# Shaping an antibody interface against a DUF905 protein

The starting design is an antibody Fv, made of a heavy (VH) and a light (VL) variable domain, set against a DUF905 domain-containing protein from Enterobacterales. All structures and outcomes here are computed predictions, not laboratory measurements.

Target sequence: MHTEPALSLPDGPFTRHQATSLTELYKNVAIEDDQGTHFRLVVRYNGTMVWRAWNFEPEAGRLLNCYITSYGIRKP

Starting design: VH: QVQLVQSGAEVKKPGASVKVSCKASGYTLALNKIHWVRQAPGQGLEWIGEFVIIINYTNYNEKFKSKATMTVDTSTNTAYMELSSLRSEDTAVYYCASKVFIEWNGIEDYWGQGTLVTVSS VL: DIQMTQSPSSLSASVGDRVTITCSASSSIFDVYWYQQKPGKAPKLLIYDNTNLQSGVPSRFSGSGSGTDYTFTISSLQPEDIATYYCQQVRTSYTTFGQGTKVEIK

The predicted pose of the binder on its target:
Amino acid sequence: MHTEPALSLPDGPFTRHQATSLTELYKNVAIEDDQGTHFRLVVRYNGTMVWRAWNFEPEAGRLLNCYITSYGIRKP
Amino acid sequence: QVQLVQSGAEVKKPGASVKVSCKASGYTLALNKIHWVRQAPGQGLEWIGEFVIIINYTNYNEKFKSKATMTVDTSTNTAYMELSSLRSEDTAVYYCASKVFIEWNGIEDYWGQGTLVTVSS
Amino acid sequence: DIQMTQSPSSLSASVGDRVTITCSASSSIFDVYWYQQKPGKAPKLLIYDNTNLQSGVPSRFSGSGSGTDYTFTISSLQPEDIATYYCQQVRTSYTTFGQGTKVEIK
């Protein structure tokens, strides 16, 4: 019996590929402030930004995962 | 209008504890984070820590990890900071603050009025 | 830990003067906020994310910089601008204030 793995970021810094995968899955998750080697992943809900983090920050993935779990809206 | 209203001034003896409250009105703390900042007399601003309410996550400035304890009561929309083992160097004004992001690039920045904690023998 | 060093610690200028305050970080940072604090009051946010002017803040205030060096400018000092100004670096899990710059009128 298979369970589908949850898409999540590593607990710390994350890659563009990992971020892009999440933006394709959730309609309220986006890459912003993209400067090439560094960028932010942003979570919005009801027009309000609820969280953002740079791809290089310690704890970035862990906190983003929490907000995506709580606020993420899957694309159809 | 959004307000952060803090509890009144306190005078404490060395070794005592104090608990400062910060009640929010006009917005819900549960969707935001709150942080605490202190300012000793004649000194600059010093970040104590933050509480990210939705995930029950506290993050302290290393200097304050053994001094401060932050909590939030979402049912009363009130944040608390307890300071333990007070010393005279803990005499300061303590602020709560919260930033609320609004659509896309906007931000609102709210500060409490400050709470003076005086530690003297 | 990232340390923020403001310069100068204090300054005195005439009404109409251009005032410049710098903030240097011990390593590269990306998000700098600038605050104004008047005696007996809580700090007030003026500039967020390096260059963005907060709503209701006069256009004589501006911010610039990147990497480790950031600048806050008052293009034409007014009497109501007497205050102490602070820079702040902001990260997801850590934030640091500069030590402040006291601005006075001659």

Numbering runs sequentially along each chain. Binder residues are marked VH or VL, and unmarked residues belong to the target.

CDR-H1 and CDR-H2 lie against Trp51 and a helix bearing Leu63, Cys66, Tyr67 and Tyr71. CDR-H3 meets Arg44, Gly47, Met49 and Arg52. VL Phe30 rests on His38, Trp54 and Phe56, while VL Asp31 forms a salt bridge with Arg40, and VL Asp49 with both Arg40 and Arg52. VL Thr92 hydrogen-bonds to Glu57.

## 1. VH Leu31Val, VH Lys33Gln and VL Phe30Arg

This mutant is predicted to be an equivalent binder, so the starting design stays. The shorter VH side chains only graze Tyr71 and Trp51. In CDR-L1, VL Arg30 still lies against Trp54 and Phe56 and adds a hydrogen bond to His38, which may offset the lost packing.

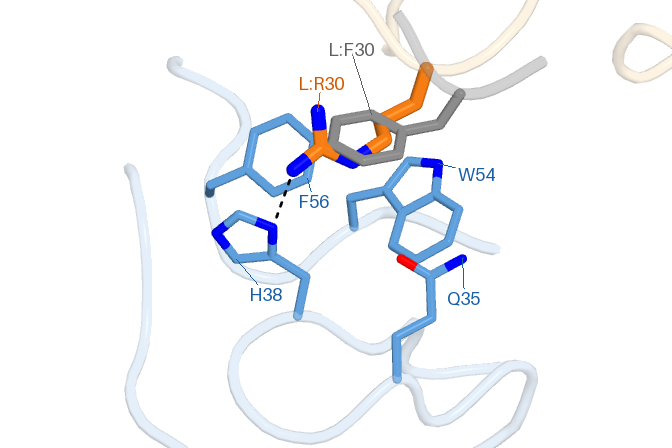
VL Phe30Arg beside His38, Trp54 and Phe56, with the old side chain gray, the new one orange and target residues blue. These views use one predicted model apiece and draw its polar contacts as dashes; the text follows the consensus of the predictions, so the two can differ.

## 2. VH Phe101Trp and VL Thr51Ser

In the prediction, these edits seem to hurt binding and are dropped. In CDR-H3, VH Trp101 keeps Met49 but loses Arg52, and the backbone hydrogen bond from VH Glu103 to Gly47 disappears. The larger ring may unsettle this loop, since VL position 51 makes no steady contact either way.

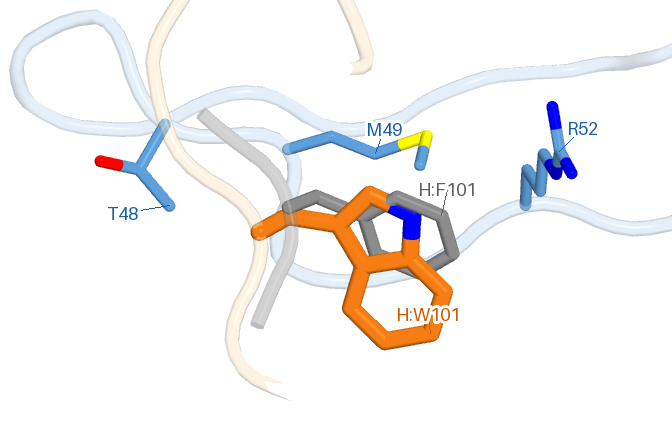
VH Phe101Trp beside Thr48, Met49 and Arg52.

## 3. VH Val52Trp and VL Asp49Tyr

The mutant is expected to bind far less tightly than the best design so far and is discarded. No reliable arrangement of the complex emerges. Tryptophan may crowd the space where VH Val52 meets Trp51 and Tyr67, while tyrosine removes the charge that pairs with Arg40 and Arg52. Either could be responsible.

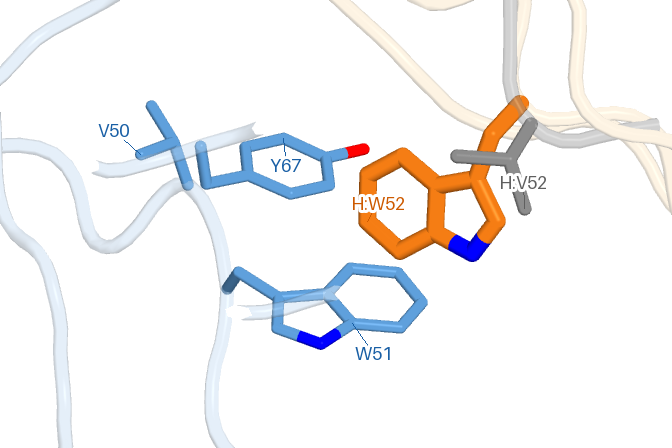
VH Val52Trp near Val50, Trp51 and Tyr67, with the mutant laid onto the earlier design's pose.

## 4. VH Val52Ile and VH Phe101Asp

With these edits, modelled binding weakens, so neither is kept. The binder's placement is again uncertain. Isoleucine is a modest enlargement, whereas aspartate replaces the ring against Met49 and Arg52 with a small charged group. Lost hydrophobic packing is a plausible but unproven cause.

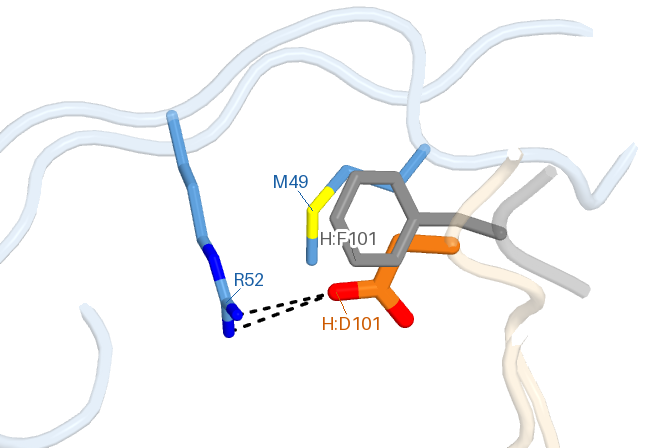
VH Phe101Asp beside Met49 and Arg52.

## 5. VH Val52His and VH Ile102Gly

Predicted binding goes up, and this mutant becomes the best design so far. VH His52 preserves the packing on Trp51 and hydrogen-bonds to Tyr67, as a compact ring with polar nitrogens can. VH Gly102 only brushes Arg44 and Gly47, and VH Glu103 loses its backbone bond to Gly47. The histidine offers the clearer explanation, though glycine's flexibility may contribute.

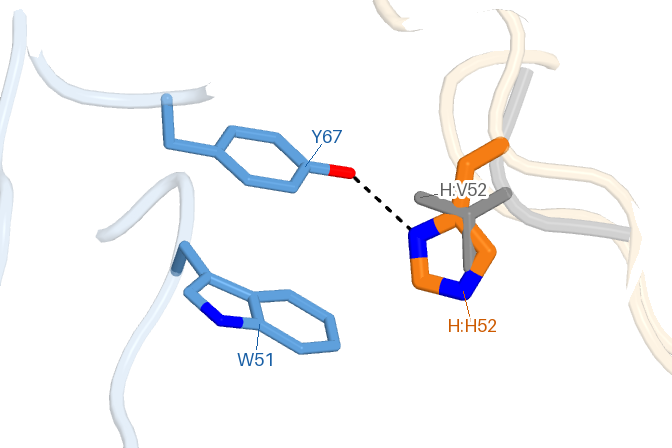
VH Val52His beside Trp51 and Tyr67.

## 6. VH His52Leu, VH Tyr57Ile and VH Gly102Met

The computed association is on par with the best design so far, which is retained. VH Leu52 contacts Trp51 and Leu63 but cannot hydrogen-bond to Tyr67. VH Ile57 gives up the tyrosine's hydrogen bonds to Glu59 and Arg62 and most of its packing. VH Met102 makes only light contact, but neighbouring VH Phe101 and VH Glu103 gain backbone bonds to Met49 and Gly47, perhaps compensating.

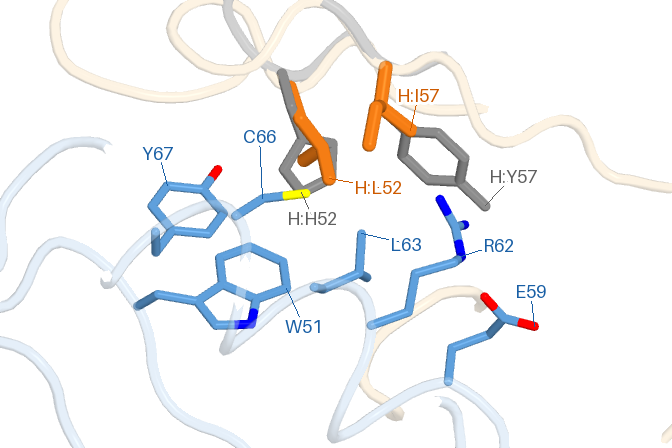
VH His52Leu and VH Tyr57Ile among Trp51, Glu59, Arg62, Leu63 and Tyr67.

## 7. VH Ile54Ser, VH Ile55Tyr and VL Asp31Gln

The predicted verdict is an impaired binder, and the edits are set aside. VH Tyr55 keeps Cys66 and Tyr67 and adds a hydrogen bond to Ser70. However, VH Ser54 loses Tyr71, and neutral VL Gln31 keeps the hydrogen bond to Trp54 but forfeits the Arg40 salt bridge. These losses apparently outweigh the gains.

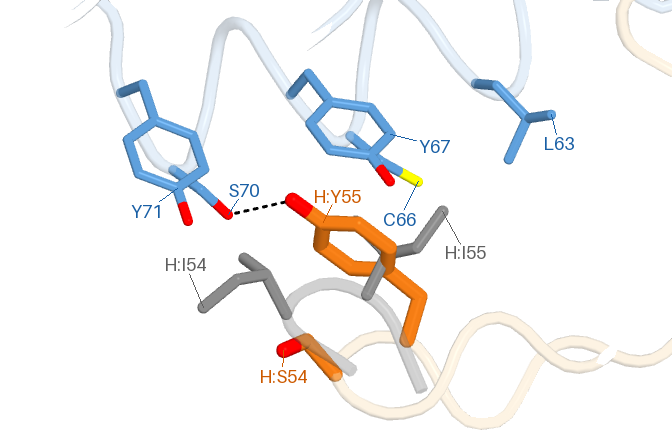
VH Ile55Tyr and VH Ile54Ser beside Cys66, Tyr67, Ser70 and Tyr71.

## 8. VH Ile54Pro and VH Ile55Leu

This pair appears to hurt predicted binding and is not carried forward. The contacts do not explain why: VH Pro54 still meets Tyr71, and VH Leu55 still meets Cys66 and Tyr67. Proline's restricted backbone or leucine's different branching might strain CDR-H2.

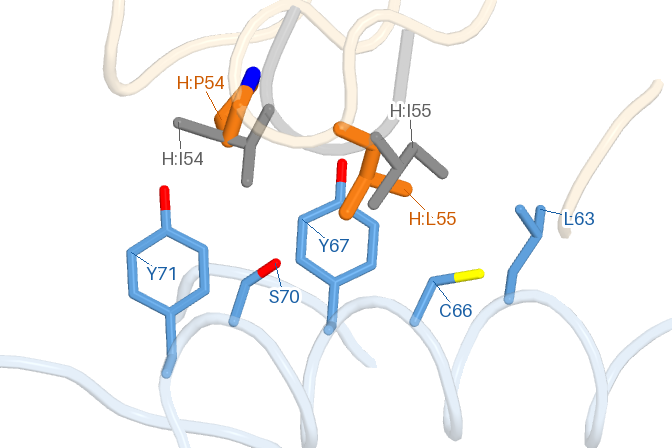
VH Ile55Leu and VH Ile54Pro beside Cys66, Tyr67 and Tyr71.

## 9. VL Asp49Gly and VL Arg91His

This mutant is predicted to bind much less tightly than the best design so far and is rejected. It has no dependable modelled position. VL Arg91 only skims Glu57, whereas VL Asp49 in CDR-L2 pairs with Arg40 and Arg52. Both mutants lacking this aspartate fare very poorly, which points to its charge, although each carries a second edit.

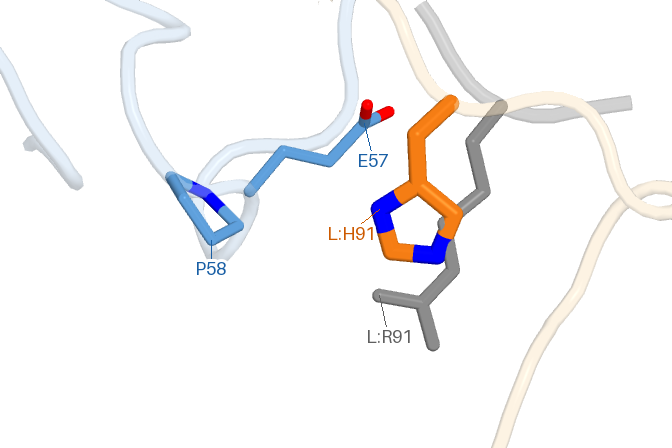
VL Arg91His beside Glu57 and Pro58.

## 10. VH Ile55Leu, VH Phe101Leu and VL Phe30Trp

Together these edits are expected to weaken binding sharply, and none is kept. They reshape the packing at Cys66 and Tyr67, at Met49, and at His38, Trp54 and Phe56. Without a trustworthy model of the complex the cause is unclear, but hydrophobicity alone does not seem to ensure a fit.

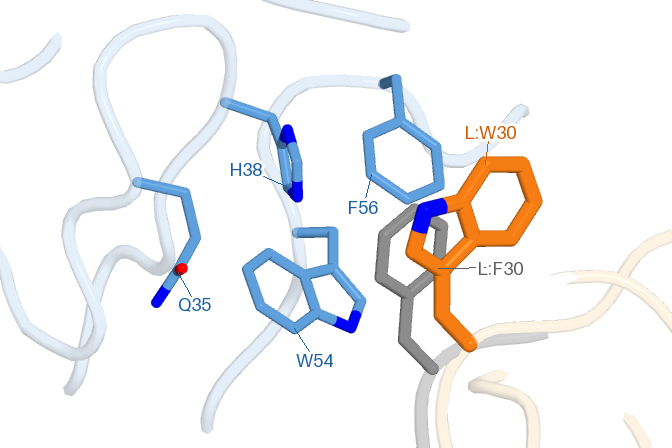
VL Phe30Trp beside His38, Trp54 and Phe56.

## 11. VH Asn32Thr, VH Tyr57Met and VL Tyr33Ile

Computed binding goes down, leaving the best design so far unchanged. VH Met57 retains Leu63 but loses the packing on Arg62 and the hydrogen bonds to Glu59 and Arg62, a likely cost of removing the phenol ring. VL Ile33 loses a faint contact with Arg52, and VH position 32 has no steady contact before or after.

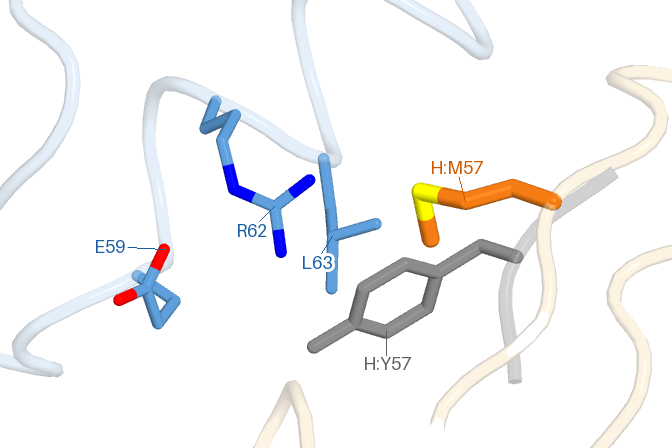
VH Tyr57Met beside Glu59, Arg62 and Leu63.

## 12. VH Phe101Trp and VL Arg91Ser

The predicted association is favored, making this mutant the best design so far. VH Trp101 covers both Met49 and Arg52, where phenylalanine in this background reaches only Met49. VL Ser91, like the arginine, hardly meets Glu57. The same tryptophan loses Arg52 in mutant 2, so its value may depend on context, perhaps VH Gly102 next door, or the serine may supply the gain.

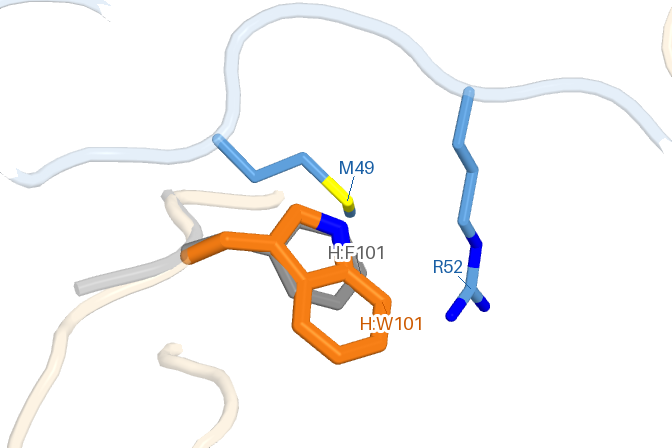
VH Phe101Trp beside Met49 and Arg52.

## 13. VH Leu31Pro and VH His52Lys

This mutant is predicted to be a severely impaired binder and is discarded. VH Lys52 lies against Trp51 and Leu63 without the Tyr67 hydrogen bond, and VH Pro31 remains peripheral near Tyr71. Mutant 6 loses the same bond without an overall penalty, so a charge in hydrophobic surroundings, or proline distorting CDR-H1, seems more likely.

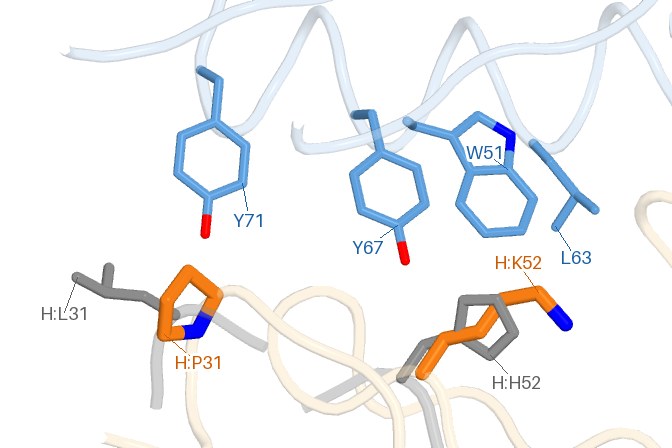
VH His52Lys and VH Leu31Pro near Trp51, Leu63, Tyr67 and Tyr71.

## 14. VH Tyr57Val and VL Thr92His

These edits seem to hurt modelled binding and are dropped. VH Val57 scarcely reaches Arg62 and Leu63 and loses the Arg62 hydrogen bond. In CDR-L3, VL Thr92 fits against Trp51, Ala53 and Glu57, bonding to Glu57 through both backbone and side chain. The bulkier histidine keeps only glancing contacts, so both sites plausibly contribute.

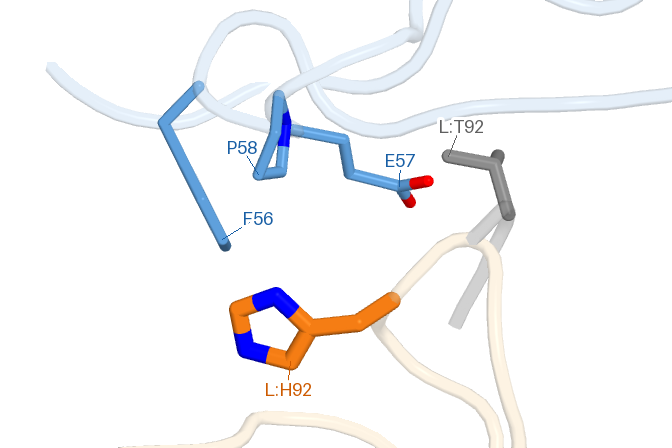
VL Thr92His beside Phe56, Glu57 and Pro58, with the old binder laid onto the new pose.

## 15. VH Ile54Val, VH Asn56Arg and VH Asn105Phe

The mutant is expected to bind more tightly and becomes the best design so far. VH Val54 keeps Tyr71 but releases Tyr67, and the other two positions make no steady contact. The gains appear elsewhere: VH Asn32 packs against Val50 and hydrogen-bonds to its backbone, while VH Trp101 forms a backbone bond with Met49. The loops may settle better along this strand, but no single edit can be credited.

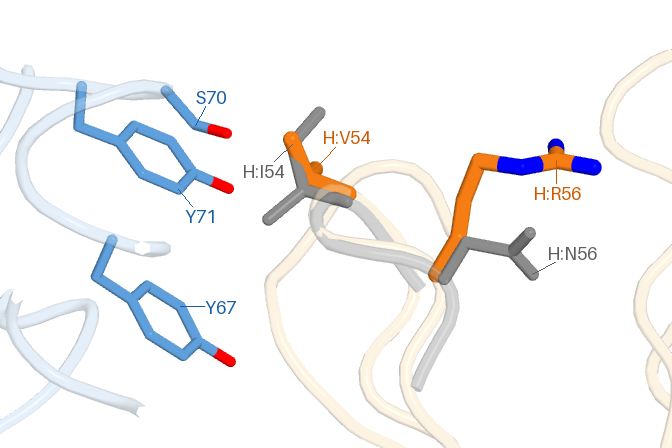
VH Ile54Val and VH Asn56Arg near Tyr67, Ser70 and Tyr71.

## 16. VH Lys33Arg, VH Phe105Asp and VL Thr51Ser

Predicted binding stays about the same, so these edits are not adopted. VH Arg33 lies against Trp51 as lysine does, both offering a long chain and a positive charge. The other two positions remain without steady contact, consistent with their tolerating change here.

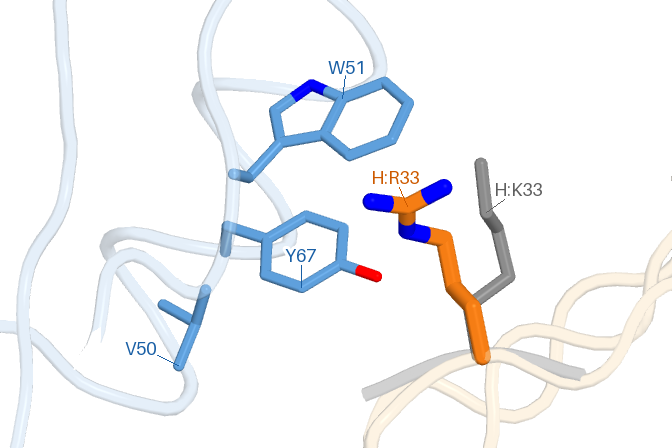
VH Lys33Arg beside Val50, Trp51 and Tyr67.

## The final design

Mutant 15 is the overall best. It carries VH Val52His, Ile54Val, Asn56Arg, Phe101Trp, Ile102Gly and Asn105Phe, plus VL Arg91Ser. It is predicted to bind far better than the starting design, with moderate confidence in the modelled interface.

Final sequence: VH: QVQLVQSGAEVKKPGASVKVSCKASGYTLALNKIHWVRQAPGQGLEWIGEFHIVIRYTNYNEKFKSKATMTVDTSTNTAYMELSSLRSEDTAVYYCASKVWGEWFGIEDYWGQGTLVTVSS VL: DIQMTQSPSSLSASVGDRVTITCSASSSIFDVYWYQQKPGKAPKLLIYDNTNLQSGVPSRFSGSGSGTDYTFTISSLQPEDIATYYCQQVSTSYTTFGQGTKVEIK

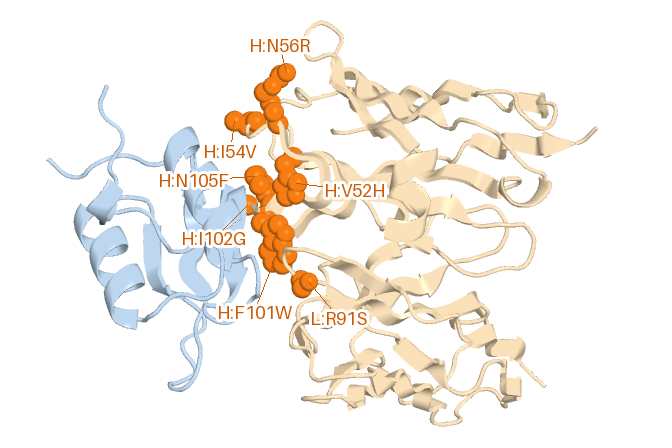
The whole final complex, with the target pale blue, the binder pale orange and side chains that differ from the start as orange spheres.

## What this target wants

The predictions favor acidic side chains at VL 31 and VL 49 facing Arg40 and Arg52, and a small threonine at VL 92 bonding to Glu57. VL Phe30 covers Trp54 and Phe56, though arginine there appears tolerable.

Along the helix, they favor histidine at VH 52 between Trp51 and Tyr67, branched hydrophobic residues at VH 54 and VH 55, and tyrosine at VH 57 against Arg62 and Leu63. Along the strand, they favor lysine or arginine at VH 33 on Trp51 and an aromatic ring at VH 101, with tryptophan succeeding in the background containing VH Gly102 and VL Ser91. VH Asn32, Trp101 and Glu103 hydrogen-bond to the target's backbone.

The predictions disfavor removing the VL acids, placing tryptophan or lysine at VH 52, introducing proline at VH 31 or VH 54, and putting histidine at VL 92. Because every mutant combines edits, each of these preferences remains an inference.